# An antibody Fv against a profilin-like protein from Thoracicalcarea

The binder covered a mostly helical surface of this profilin-like protein, formed by the N-terminal helix, the loop after it and the C-terminal helix.

Target: MSWQDYVNKQLLATGSLRDALIMGMDGVIWARSTGLQETKPEEVQNLLASLSDGGATLEDVGGIRVAGTRYLYLAGEPGVFLSCKRAAVGLYVRQTQRVAIVALYQDPATLQQCEACVTSLCHYLGNKGF

Starting Fv: VH: QVQLVQSGAEVKKPGASVKVSCKASGYTFTLYGISWVRQAPGQGLEWMGVINVAGKTKYAQKLQGRVTMTTDTSTSTAYMELRSLRSDDTAVYYCARQELFGLDVWGQGTTVTVSS VL: DIQMTQSPSSLSASVGDRVTITCRASEDISDMLSWYQQKPGKAPKLLIYAADILQTGVPSRFSGSGSGTDFTLTISSLQPEDFATYYCQQSSSGYTFGQGTKLEIK

The prefixes H: and L: mark the binder's heavy and light chains, and residues without a prefix belong to the target. Numbering is sequential along each chain. All structures and affinity changes were predicted by a model, and none was measured. Each trial was compared with the parent sequence, the best design up to that point.

## Trial 1: L:D31S

L:D31S in CDR-L1 made predicted affinity much lower. L:Asp31 had hydrogen-bonded to Tyr6 and Tyr124 and formed a salt bridge with Lys128. With serine, the model could not place the binder reliably. A shorter, neutral side chain probably could not sustain that network.

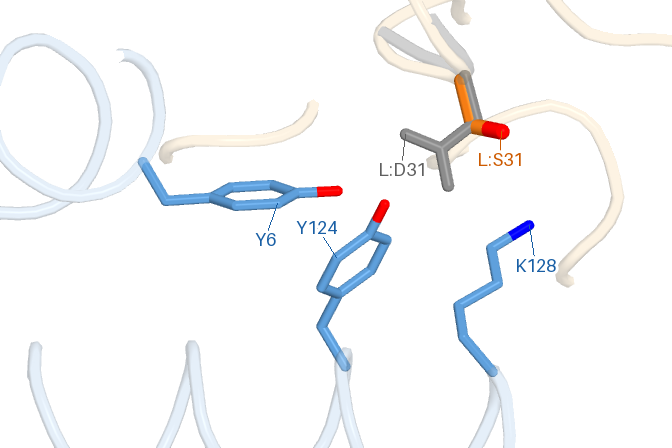
L:D31S overlaid on the parent pose near Tyr6, Tyr124 and Lys128, with the old side chain gray, the new one orange and target residues blue. Each close-up shows one of several predicted models, with close polar atoms joined by dashes; only those that persist from model to model count as bonds in the text.

## Trial 2: H:T30M + L:D31N + L:S92N

Predicted affinity was far lower with H:T30M + L:D31N + L:S92N, and the binding mode became uncertain. H:Thr30 (CDR-H1) and L:Ser92 (CDR-L3) had made backbone hydrogen bonds to Gln113 and Lys9, respectively. Asparagine keeps aspartate's shape without its charge, so losing the Lys128 salt bridge was a plausible cause, though the edits were not separated.

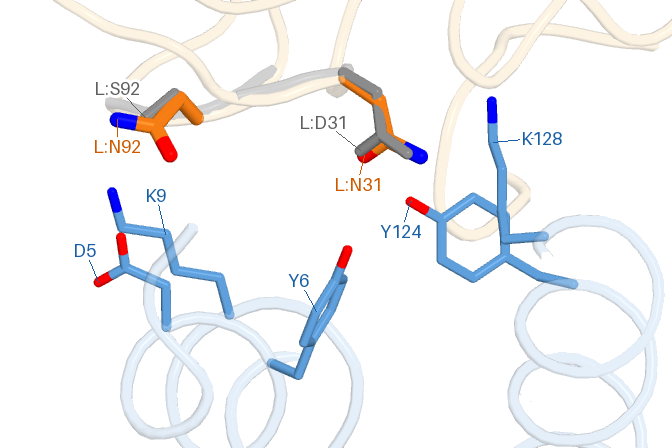
L:D31N and L:S92N overlaid on the parent pose near Tyr6, Lys9, Tyr124 and Lys128.

## Trial 3: H:F101Y

H:F101Y in CDR-H3 gave much lower predicted affinity. H:Phe101 had rested against Gln10, Leu121 and Tyr124, between the two helices, whereas the variant had no dependable placement. The added hydroxyl may have been too bulky or too costly to bury there.

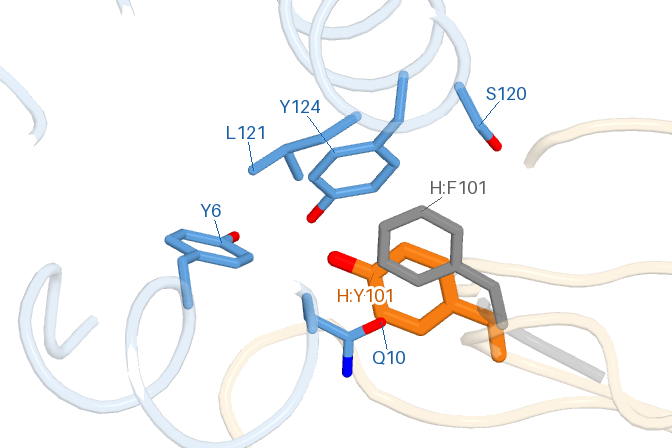
H:F101Y overlaid on the parent pose among Gln10, Leu121 and Tyr124.

## Trial 4: L:S92Y

With L:S92Y, predicted affinity was higher. Serine had offered only a backbone hydrogen bond to Lys9. Tyrosine kept it, laid its ring against Met1 and Asp5, and hydrogen-bonded to Asp5. That extra reach likely explained the gain, and the edit entered the parent sequence.

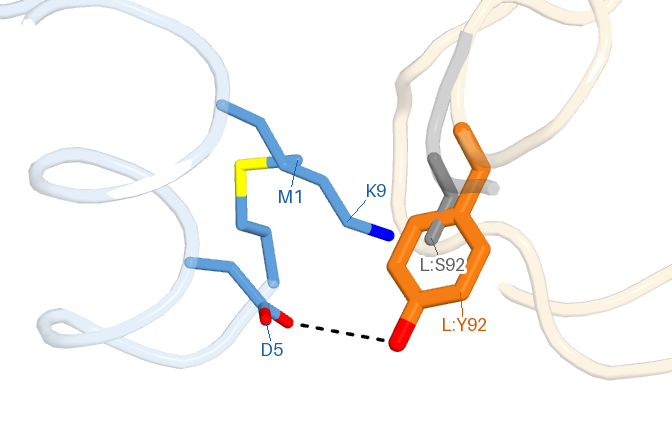
L:S92Y beside Met1, Asp5 and Lys9.

## Trial 5: H:A54V

Predicted affinity came out lower for H:A54V in CDR-H2. Valine kept alanine's contact with Gly15 and also reached Pro108, but L:Ser30 lost its packing against Met1, as did L:Asp31 against Tyr124. The larger side chain may have tilted the Fv at the light chain's expense.

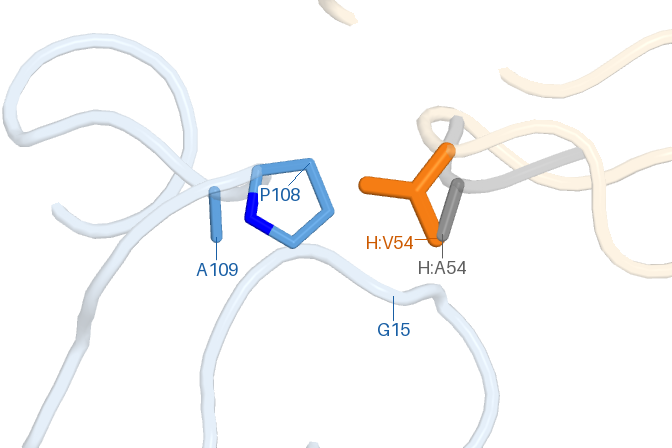
H:A54V near Gly15, Pro108 and Ala109.

## Trial 6: H:T30H + H:N52H

H:T30H + H:N52H led to far lower predicted affinity and an unresolved binding mode. H:Thr30 had bonded to Gln113 through its backbone, while H:Asn52 in CDR-H2 had hydrogen-bonded to the Ala13 backbone and touched Thr14. A histidine ring might not have fitted that close approach, but either edit could have been responsible.

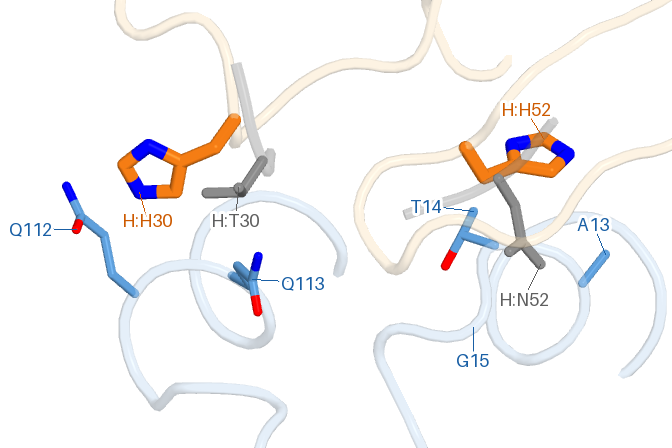
H:T30H and H:N52H near Ala13, Thr14 and Gln113.

## Trial 7: H:G33A + L:S91N + L:Y92D

H:G33A + L:S91N + L:Y92D produced higher predicted affinity. L:Asp92 gave up tyrosine's contacts with Met1 and Asp5, kept the backbone bond to Lys9 and added a salt bridge to that lysine. L:Met32 also gained contact with Tyr124. Neither H:33 (CDR-H1) nor L:91 (CDR-L3) touched the target consistently, before or after. The charge pair was the most visible explanation, although this trial alone could not assign credit. All three edits were carried forward.

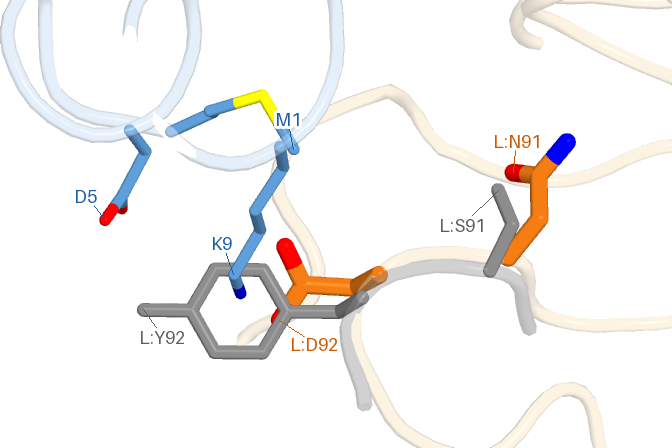
L:Y92D and L:S91N with Met1, Asp5 and Lys9.

## Trial 8: H:V53T + L:D31S

Predicted affinity was much lower after H:V53T + L:D31S, and the model settled on no reliable complex. H:Val53 in CDR-H2 had shared a backbone hydrogen bond with Thr14 and lain against Gly15 and Ser16. Threonine is similar in shape but more polar. However, L:D31S again removed the acid facing Lys128, and that edit had been enough by itself in trial 1.

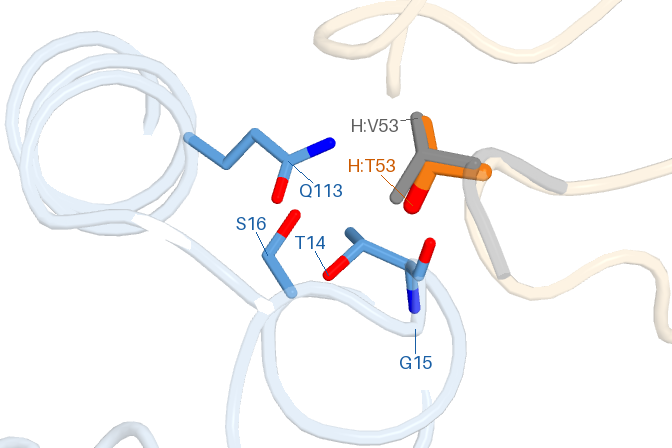
H:V53T overlaid on the parent pose by Thr14, Gly15 and Ser16.

## Trial 9: L:D92Y

The reversion L:D92Y made predicted affinity far lower. Tyrosine recovered the Met1 contact and the Asp5 hydrogen bond and kept the backbone bond to Lys9, but the salt bridge was gone. This isolated L:92: alongside H:Ala33 and L:Asn91, pairing with the lysine's charge appeared to be worth more than the ring's broader contact.

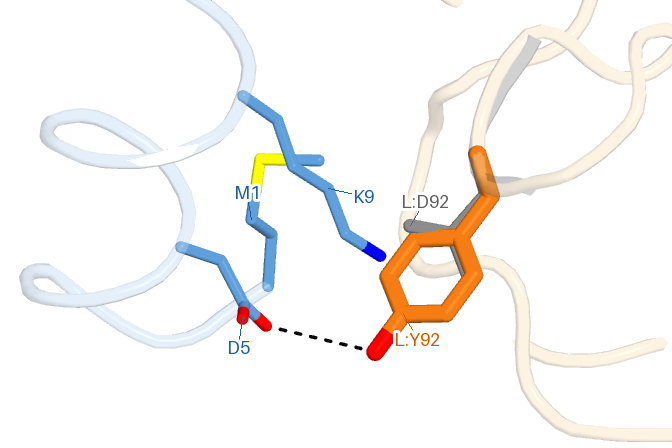
L:D92Y beside Met1, Asp5 and Lys9.

## Trial 10: H:V53T + L:S30G + L:D31S

For H:V53T + L:S30G + L:D31S, predicted affinity was much lower, with no trustworthy placement. Beyond the changes of trial 8, glycine removed the side chain of L:Ser30, a CDR-L1 residue that had touched Met1 and hydrogen-bonded to its backbone. The missing L:Asp31 could account for the result, so glycine's own effect remained unknown.

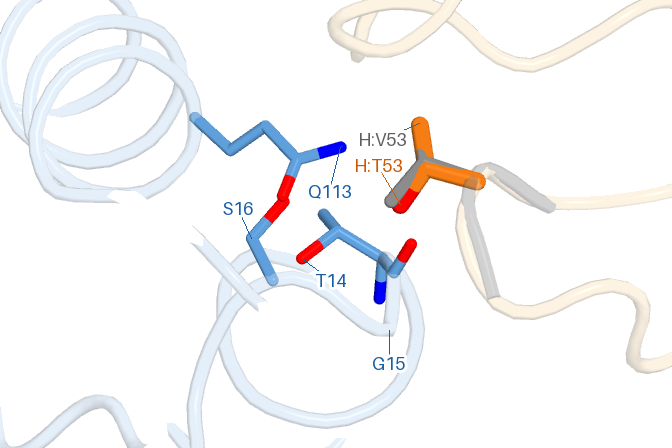
H:V53T overlaid on the parent pose near Thr14, Gly15, Ser16 and Gln113.

## Trial 11: H:V53R + L:I53V

H:V53R + L:I53V resulted in far lower predicted affinity and an uncertain pose. Arginine put a long, charged side chain where H:Val53 had fitted against Gly15 and Ser16. In CDR-L2, valine shortened L:Ile53, which had leaned on Asn127 and Lys128. Crowding by arginine seemed the likelier problem, but neither edit was tried alone.

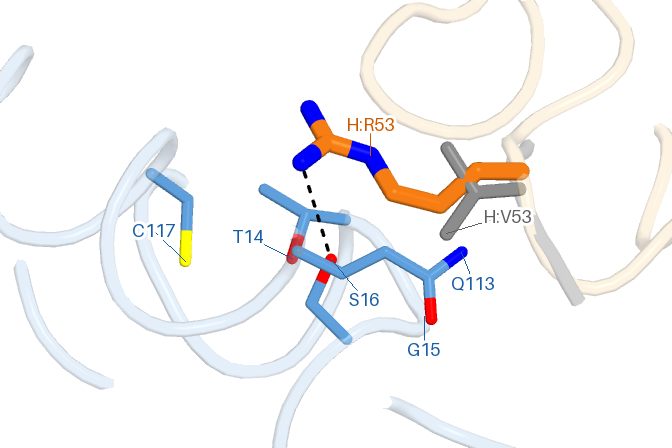
H:V53R near Thr14, Gly15, Ser16, Gln113 and Cys117.

## Trial 12: H:K56E + L:S93D

Predicted affinity was higher with H:K56E + L:S93D. In CDR-H2, H:Lys56 had made no lasting contact, and glutamate only grazed Gly15. In CDR-L3, L:Ser93 had brushed Lys9, while aspartate made no consistent contact. These contacts did not explain the gain. Added negative charge may have suited a surface bearing Lys9 and Lys128. Both edits joined the parent sequence.

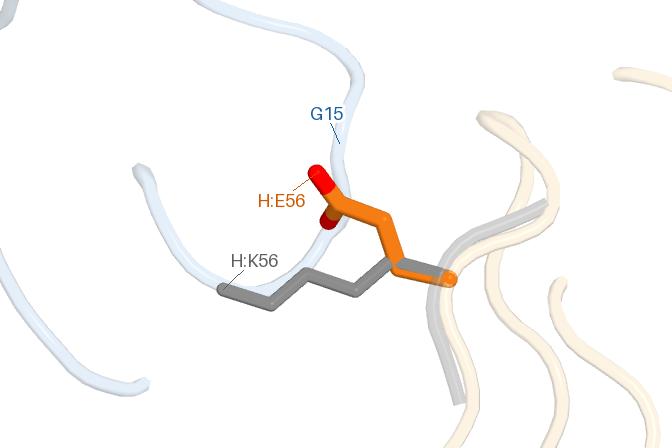
H:K56E near Gly15.

## Trial 13: H:V53T + H:A54V + L:D92Y

H:V53T + H:A54V + L:D92Y left predicted affinity much lower. H:Thr53 kept the backbone bond to Thr14 and added hydrogen bonds to Thr14, Ser16 and Gln113, though valine's packing was lost. H:Val54 still touched Gly15. L:Tyr92 traded the Lys9 salt bridge for packing against Asp5 and Lys9 and a hydrogen bond to Asp5, and L:Met32 moved from Tyr124 to Tyr6 and Gln10. The new hydrogen bonds apparently did not offset two edits that had each been unfavorable alone.

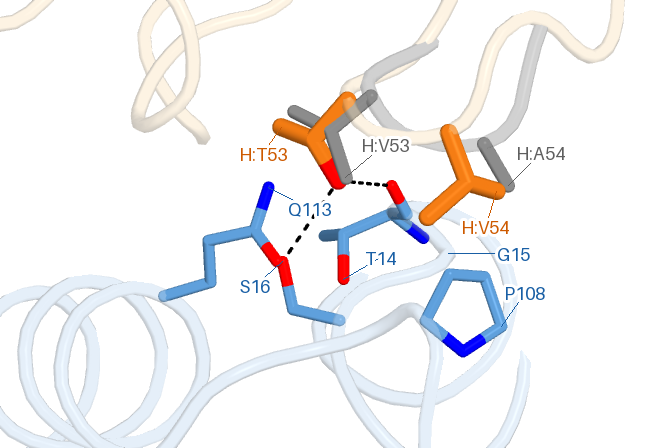
H:V53T and H:A54V near Thr14, Gly15, Ser16, Pro108 and Gln113.

## Trial 14: H:A54V + L:D92Y

With H:A54V + L:D92Y, predicted affinity was far lower. H:Val54 touched Pro108 as well as Gly15, L:Tyr92 bonded to Asp5 and by its backbone to Lys9 but lacked the salt bridge, and L:Met32 again left Tyr124 for Tyr6 and Gln10. H:V53T was therefore not needed for a large loss like that of trial 13.

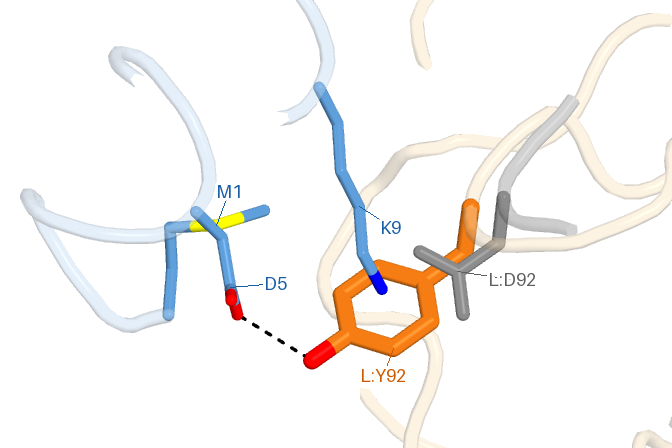
L:D92Y with Met1, Asp5 and Lys9.

## The final design

The best design came from trial 12 and differed from the start by H:G33A + H:K56E + L:S91N + L:S92D + L:S93D. Its predicted affinity was much higher than the starting Fv's, and its interface was modelled with confidence.

Final Fv: VH: QVQLVQSGAEVKKPGASVKVSCKASGYTFTLYAISWVRQAPGQGLEWMGVINVAGETKYAQKLQGRVTMTTDTSTSTAYMELRSLRSDDTAVYYCARQELFGLDVWGQGTTVTVSS VL: DIQMTQSPSSLSASVGDRVTITCRASEDISDMLSWYQQKPGKAPKLLIYAADILQTGVPSRFSGSGSGTDFTLTISSLQPEDFATYYCQQNDDGYTFGQGTKLEIK

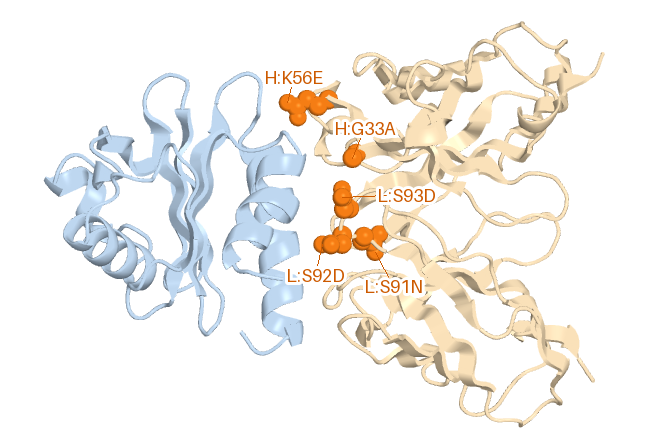
The final complex, with the target pale blue, the binder pale orange and side chains that differ from the start as orange spheres.

## What this target wants from a binder

The predictions favored acids opposite the two lysines. L:Asp31 paired with Lys128, as did the unvaried L:Asp52, and hydrogen-bonded to Tyr124. At L:92, facing Lys9, tyrosine outperformed serine, but aspartate did better still in the backgrounds compared. Peripheral acids at H:56 and L:93 were favored as a pair.

Between the helices, the modelled interface relied on nonpolar side chains: H:Phe101 against Gln10 and Tyr124, and the unvaried H:Leu100 against Gln10, Ser120 and Leu121. Along Ala13 to Ser16, the predictions favored keeping the compact H:Asn52, H:Val53 and H:Ala54, with the clearest evidence at H:54.

The changes to avoid, by these predictions, were neutralizing L:31, removing the acid at L:92, adding a hydroxyl at H:101 and enlarging H:54 to valine. Bulky residues at H:30, H:52 and H:53 were also suspect, though they were tried only in combination with other edits.